# Mutations at the interface between a nanobody and FlaF

Target, the bacterial flagellar biosynthesis regulator FlaF: MQTQVQAYQNTHKMVMSDREVEAAVLTKAALKLRDCQENWSRGGSNGMLDEALRYNQLVWSIFQAEITRKDHPMPVDLRQKVLTLSRFIDRRIFEVMAYPNAAKLDAVININLNLAAGLRGSPSGDVED

Starting nanobody binder, numbered sequentially: EVQLVESGGGVVQPGGSLRLSCAASGSTFTILTTAWYRQAPGKQRELVALIYRGGSADSADSVKGRFTISRVNAKDTVYLQMNSLRPEDTALYYCYMLVLRGSDYDSYWGQGTLVTVSS

Here is the predicted structure of the unmutated complex.
């Protein structure tokens, strides 16, 4: 049902725009949360919000598992920055799970989109040394 | 189906220690990310600590330096080591897991284990 991200990444062992795949899933994760903000109703959008939060957790769990591999090609200082972002993302997601709050999603959405842009080659996150 | 079983709660004096466990069982699965939450009577639920499959962990400011989350993937078990316990740590503690099973993923919550810190 919601396995496309992991299956896709597991299938692509060769370097075939892995960054573009990662950027696409980050963009999707951000848009799911933005849709929740734009359709926020009294009492919350629990089914829609729960799905968006779980998708974001899935994406960041996969990223975290990948960048903690000893042989991962990402430079060490960039990996540390992504791990710092992952801790912030997780904390915010878990807070929203405890207390639905549309405004708290802003930071998660922005981080996902900025990281996606960096992976596509903008200056905010892509350091390939 | 995946079932979560928590244990390790109890009554302890201020300054004491407890270790909570949350074991997952069921069909073949992979635990992706997991966390401990707590809820005290009359208060809202709050995050205590979280840990990724790769071992990166974080904890809430209120427990930082006192509580340590860890996981043993071979046992499908997550632990919360609680040191220097204070009366305000009294709460129902429960675990959360995001789990991958075959081609599906879903989240599971434990039933909770009670921690009481009293003099």

All structures and changes in binding were computed rather than measured.

## CDR2 and the neighbouring CDR1

Following Y52F, the target was predicted to be bound far better than by the starting design. In CDR2 of the binder, Tyr52 had rested against target Gln64 and Asp90 and formed hydrogen bonds to Asp90 and the Ser86 backbone. Phe52 gave up those bonds and lay against target Gln64 and Arg87, while binder Thr33 gained contact with target Gln57. Accommodating the tyrosine hydroxyl may have cost more than its bonds returned. This variant became the parent for further mutations.

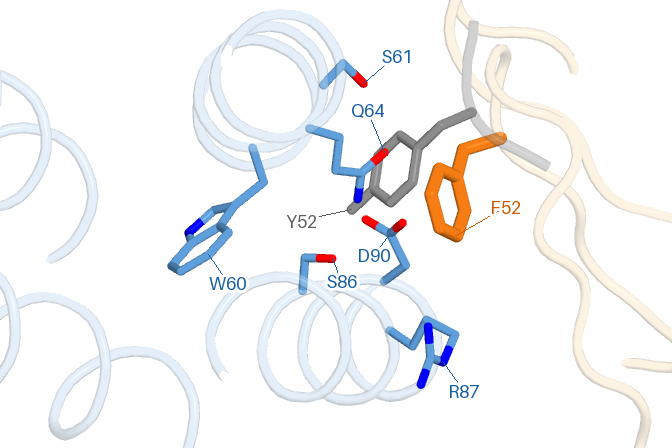
Y52F near target Gln64, Ser86, Arg87 and Asp90, with the old side chain gray, the new one orange and target residues blue. Throughout, dashed lines are the polar contacts of just the one model drawn; the text goes by what most predictions agree on, which may be fewer bonds.

For predicted binding, T33P/G54T was beneficial. In CDR1, Pro33 kept the threonine's contact with target Phe94 but exchanged Gln57 for Ser61. Binder Gly54 had made no stable contact, whereas Thr54 grazed target Gln64, Thr68, Leu83 and Arg87. Packing against target Gln64 passed from binder Phe52 to Arg53. Both mutations restrict backbone freedom and may have steadied the loops, although their effects were not separated. Both were carried forward.

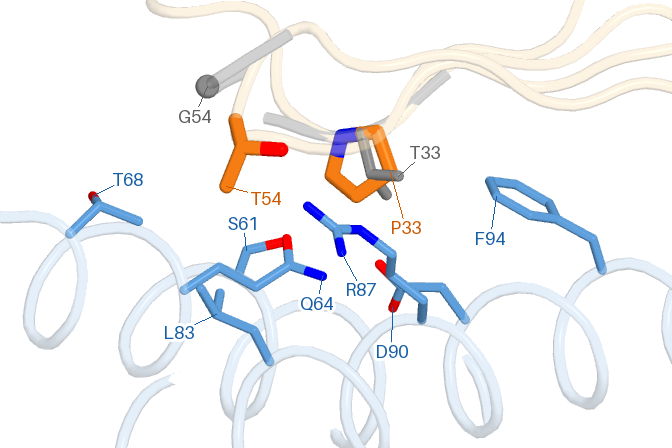
T33P/G54T with target Ser61, Gln64, Thr68, Leu83, Arg87 and Phe94.

## The helical surface around target Leu58

Variant L98M showed essentially no change in computed affinity. In CDR3, Leu98 had contacted target Arg54 and Gln57, and the longer Met98 also reached Leu58. Elsewhere, binder Arg53 lost target Gln64 and binder Tyr105 lost target Tyr55, possibly offsetting that addition. Either hydrophobic side chain appeared to fit, and the parent kept leucine.

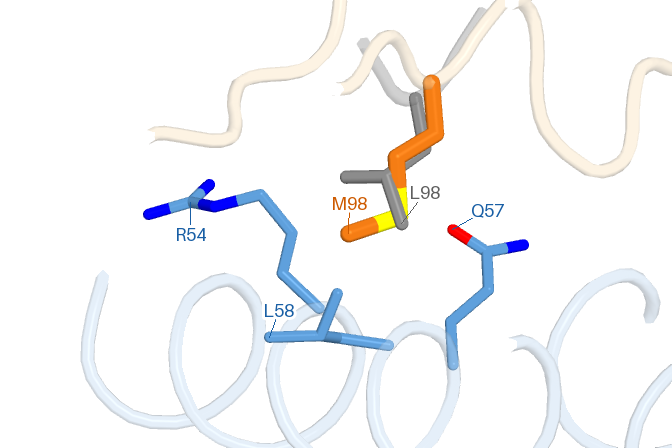
L98M beside target Arg54, Gln57 and Leu58.

The modelled affinity of L32D/Y105P sank far below that of the parent. Binder Leu32 had only skimmed target Leu58 and Ser61, while Tyr105 in CDR3 had covered target Arg54, Tyr55 and Leu58. The variant could not be placed reliably on FlaF. A charge beside a hydrophobic residue, the loss of an aromatic ring or a proline constraint on CDR3 could each have contributed. Neither mutation was kept.

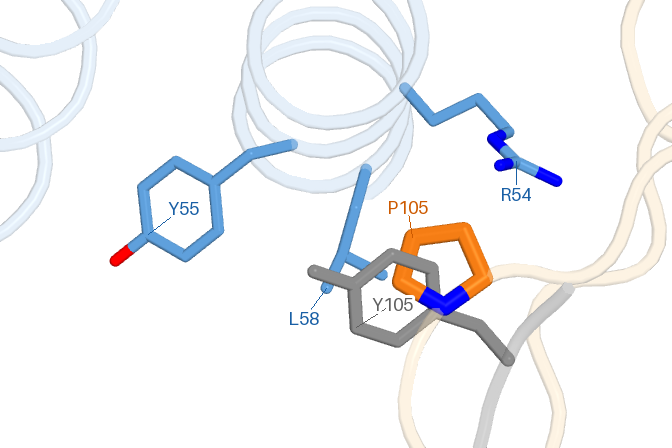
Y105P with target Arg54, Tyr55 and Leu58.

When T34R/Y105F was applied, predicted binding went down sharply. Binder Thr34 in CDR1 had made marginal contact with target Phe94, and binder Tyr105 had occupied the patch around target Tyr55. No dependable arrangement of the complex emerged. Introducing a long, charged arginine was chemically more drastic than removing a hydroxyl, but this pair alone could not assign the cause. The parent was retained.

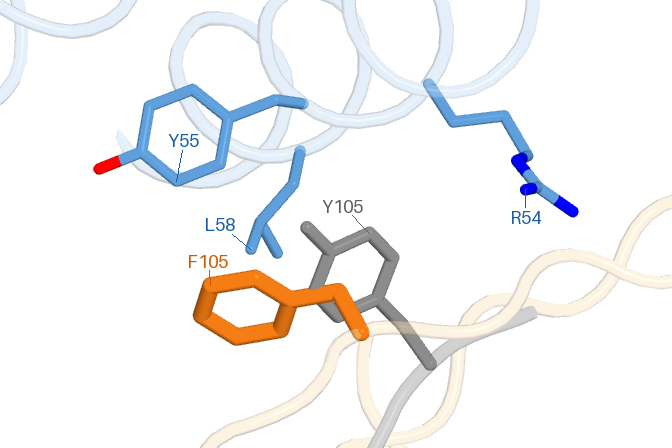
Y105F alongside target Arg54, Tyr55 and Leu58.

P33T/Y105E greatly weakened computed binding. It reverted binder Pro33, which had lain against target Ser61 and Phe94, and replaced the binder's Tyr105 ring with a carboxylate. Glutamate could in principle pair with target Arg54, but would offer less nonpolar surface to Tyr55 and Leu58. The binding geometry was too uncertain to check this explanation, and the variant was dropped.

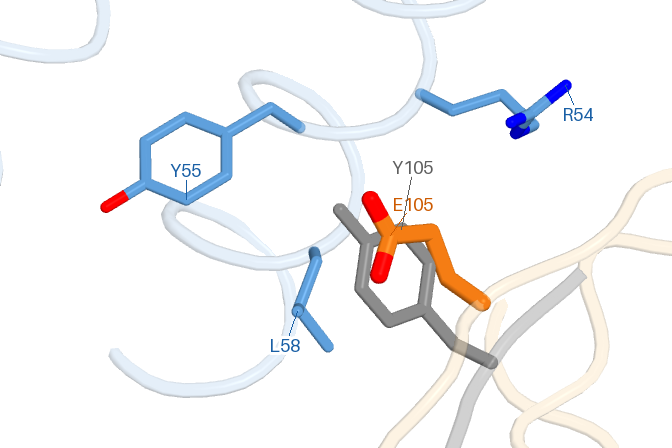
Y105E with target Arg54, Tyr55 and Leu58.

## Around target Arg91 and Phe94

After L50V/S59D, the target was expected to be bound about as well as by the parent. In CDR2, Leu50 had spanned target Arg91 and Phe94, while the shorter valine reached only Phe94. The backbone of binder Ser59 had hydrogen-bonded to target Arg91, which Asp59 merely brushed despite its complementary charge. A new hydrogen bond from binder Arg53 to target Ser61 may have compensated. The pair was not adopted.

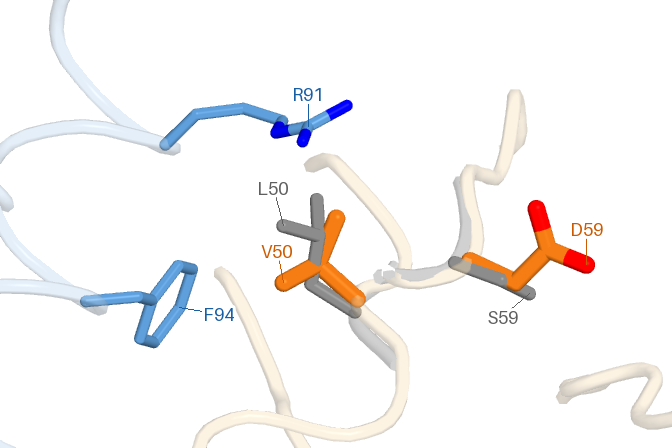
L50V/S59D near target Arg91 and Phe94.

In terms of modelled binding, Y96W was highly detrimental. Tyr96, at the base of the binder's CDR3, had hydrogen-bonded to target Gln57 and nestled among Gln57, Phe94 and Met97. With tryptophan, no credible bound structure was obtained. The larger ring probably could not reproduce the fit of tyrosine or the placement of its hydroxyl, so aromatic character alone seemed insufficient. Tyr96 stayed.

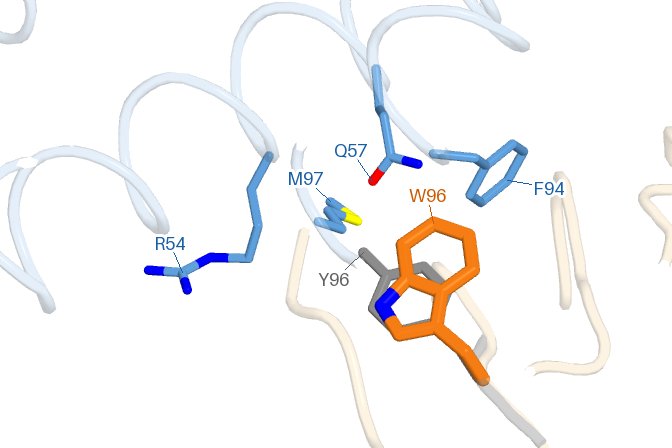
Y96W superimposed on the parent's pose, with target Gln57, Phe94 and Met97.

Variant T34I showed a large loss in predicted affinity. The slight contact of binder Thr34 with target Phe94 disappeared, and isoleucine found no consistent partner. The nanobody shifted, separating its Arg45 from target Ala98 and its Arg53 from target Gln64. Threonine may therefore have mattered indirectly, by supporting the conformation of the binding face. The mutation was discarded.

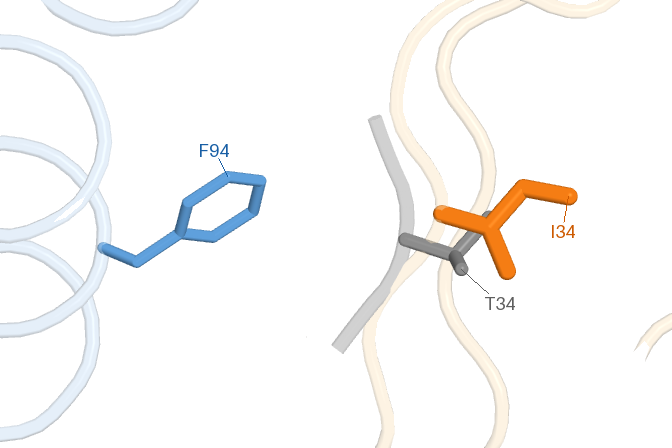
T34I with target Phe94.

## The loops between target Arg54 and Asp90

The computed affinity of F52Y/Y105F fell below the parent's. Binder Tyr52 contacted target Arg87 and Asp90 as phenylalanine had, without recovering its original hydrogen bonds. Binder Phe105 kept target Leu58 but traded Arg54 and Tyr55 for Ile62. Binder Arg45 also lost its hydrogen bond to the target Ala98 backbone, and binder Arg53 left target Gln64. Neither mutation could be blamed alone, and neither was kept. That a defined complex formed with Phe105 did suggest that T34R had been the more disruptive part of T34R/Y105F.

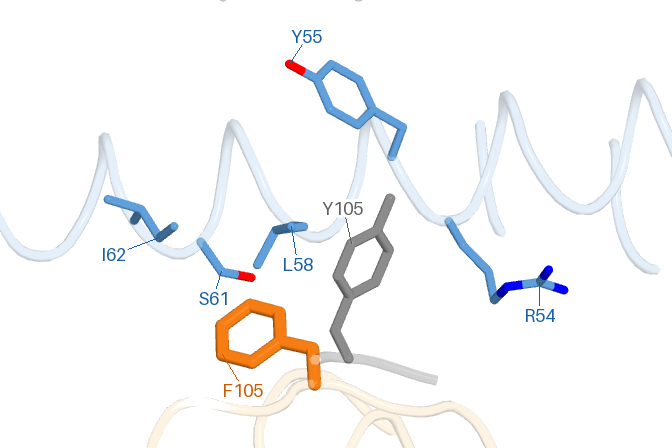
Y105F among target Arg54, Tyr55, Leu58 and Ile62.

With F52S applied to the binder, predicted binding went up. Phe52 had leaned on target Arg87 and Asp90, whereas serine only lightly touched Gln64 and Asp90. Binder Pro33 gained target Gln57, and binder Arg53 lost target Gln64. Direct contacts did not explain the improvement, but removing the ring may have let the neighbouring loop residues settle more comfortably. This variant became the parent.

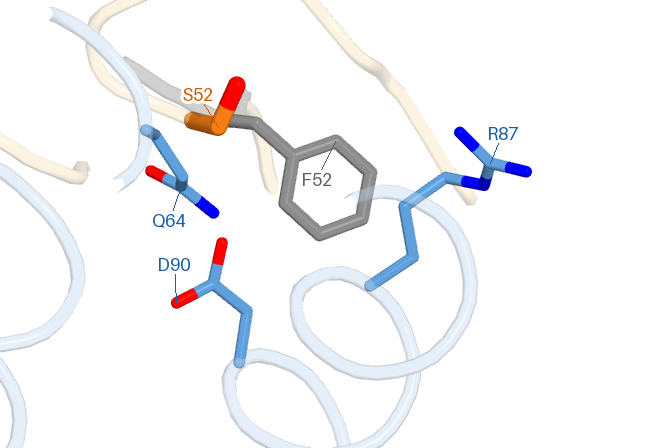
F52S beside target Gln64, Arg87 and Asp90.

T34S/Y96I severely weakened modelled binding. The variant had no well-defined position on the target. Isoleucine could supply neither the hydrogen bond of binder Tyr96 to target Gln57 nor its flat surface against Phe94 and Met97. Serine, meanwhile, removed a methyl group from binder Thr34, at the fringe of target Phe94. Both positions had already been sensitive to single mutations, so either could have been responsible. The parent was unchanged.

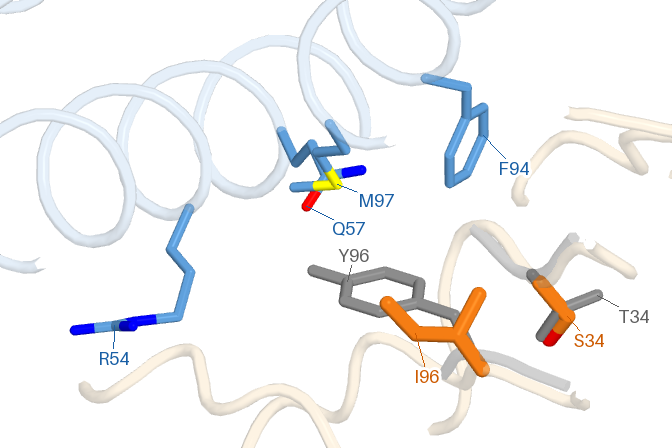
T34S/Y96I overlaid on the parent's pose, with target Gln57, Phe94 and Met97.

Following T54H/Y105I, FlaF was predicted to be bound far worse than by the parent. Binder His54 preserved the threonine's contact with target Gln64, and binder Ile105 retained target Arg54 and Leu58 but not Tyr55. Their neighbours also suffered: binder Arg53 left target Ser61 and Ala65, and binder Asp106 lost its salt bridge to target Arg54. Each mutation may have disturbed its own loop, and both were set aside.

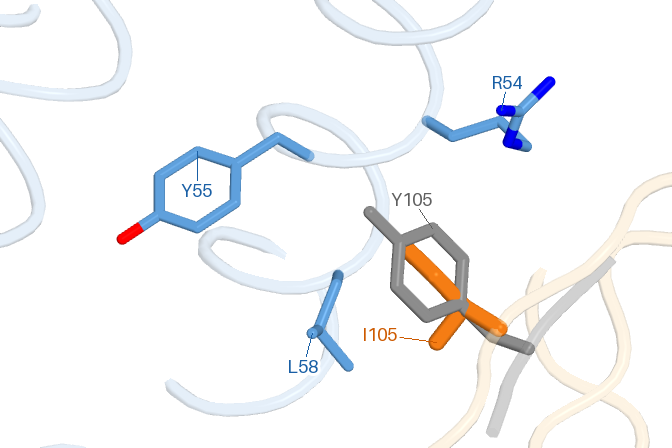
Y105I near target Arg54, Tyr55 and Leu58.

## CDR1 and CDR2 along the target's Arg87 to Phe94 helix

As far as computed binding went, T34W was detrimental. Binder Thr34 had grazed target Phe94, whereas Trp34 grazed Leu58, with the nanobody docked differently. The bulky ring may have been incompatible with the parent's arrangement. Size alone did not account for this position, however, since the smaller isoleucine had cost its own parent more. Threonine was retained.

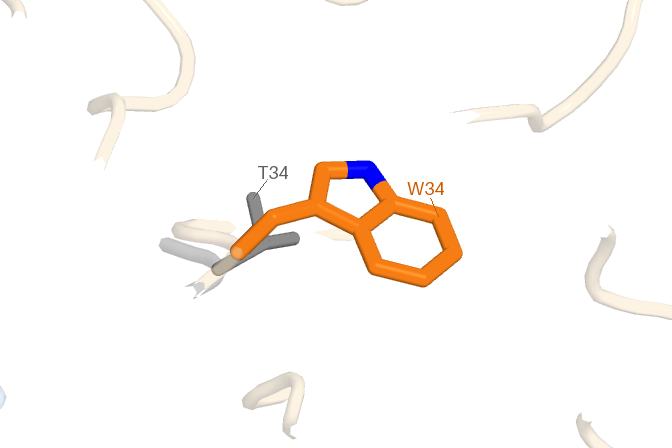
T34W, with the parent binder superimposed on the variant's pose.

Variant S56D showed no appreciable change in predicted affinity. In CDR2, Ser56 had rested against target Arg87, and aspartate kept that contact while adding a salt bridge. The attraction may have been cancelled by the cost of drawing charged groups away from water, as often happens at protein surfaces. The parent kept serine.

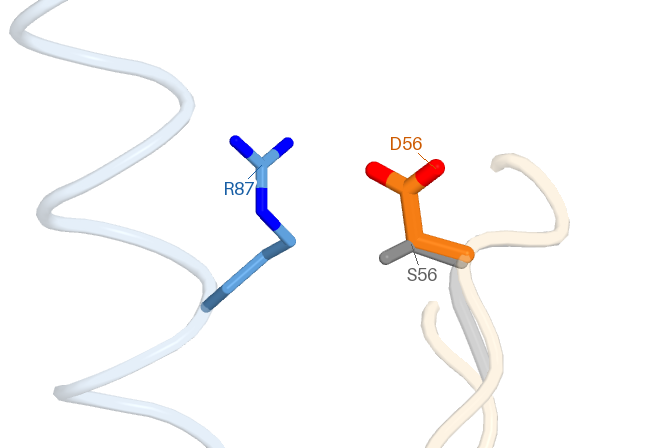
S56D beside target Arg87.

The expected affinity of S52H/L100V dropped far below that of the parent. In place of serine's light contacts, binder His52 pressed against target Arg87 and Asp90 and hydrogen-bonded to the latter. In CDR3, Val100 only skimmed target Leu58, as leucine had. Binder Pro33 lost target Gln57, and the salt bridge from binder Asp106 to target Arg54 broke. A penalty for restoring a ring at position 52 would fit the earlier variants, although L100V could not be excluded. Neither mutation was carried forward.

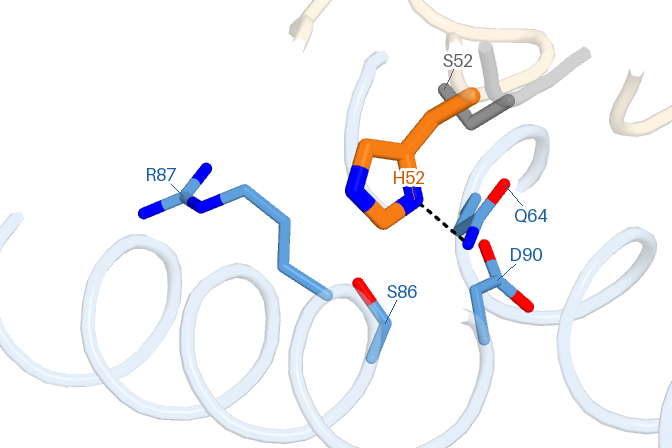
S52H with target Gln64, Ser86, Arg87 and Asp90.

When A35K was introduced, modelled binding fell steeply. The methyl group of binder Ala35, at the end of CDR1, had sat directly against target Phe94. With lysine, the complex could not be predicted with confidence. A long, charged side chain probably found neither room nor a suitable partner in this hydrophobic cluster, and alanine was kept.

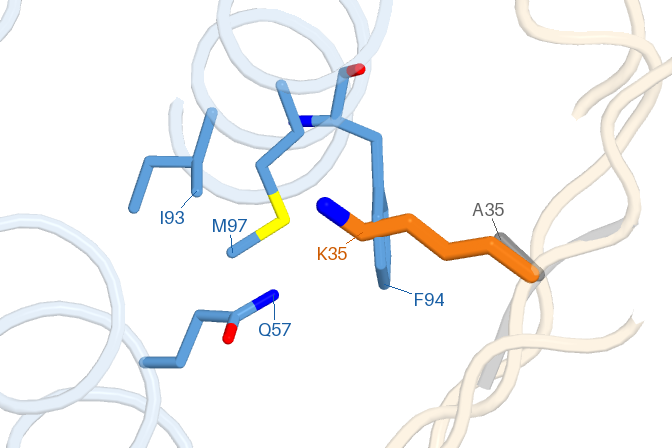
A35K placed on the parent's pose, with target Gln57, Ile93, Phe94 and Met97.

## The interface as a whole

The best design was the F52S variant, which differed from the start by T33P/Y52S/G54T and was predicted to bind far better than the starting nanobody.

Final sequence: EVQLVESGGGVVQPGGSLRLSCAASGSTFTILPTAWYRQAPGKQRELVALISRTGSADSADSVKGRFTISRVNAKDTVYLQMNSLRPEDTALYYCYMLVLRGSDYDSYWGQGTLVTVSS

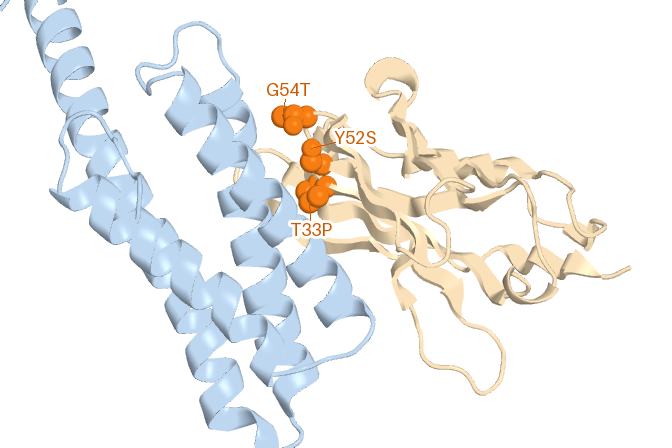
The final complex, with FlaF pale blue, the binder pale orange and the side chains changed by T33P/Y52S/G54T as orange spheres.

The predictions favored a close hydrophobic fit around target Phe94, provided by binder Pro33, Ala35, Leu50 and Tyr96 together with framework Tyr37 and Leu47. Within it, they favored a small residue at position 35 and tyrosine at 96, where it also hydrogen-bonded to target Gln57. Around this core, binder Tyr37 and Arg45 bonded to the target backbone and binder Asp58 paired with target Arg91, although these positions were never mutated.

On the patch formed by target Arg54, Tyr55 and Leu58, the favored binder presented a hydrophobic residue at 98, tyrosine at 105 and Asp106 for a salt bridge. Every variant lacking Tyr105 fared worse, but each carried a second mutation. Near target Gln64, Arg87 and Asp90, the predictions preferred a small serine at binder position 52, along with Thr54, which had arrived together with Pro33.

The predictions argued against polar rings at binder position 52, lysine at 35 and the replacements tried for Tyr96 or Thr34, even though Thr34 hardly met the target. Acidic residues added opposite target Arg87 or Arg91 brought no evident benefit. Overall, computed binding favored preserving the fit of the whole binding face over adding individual hydrogen bonds or salt bridges.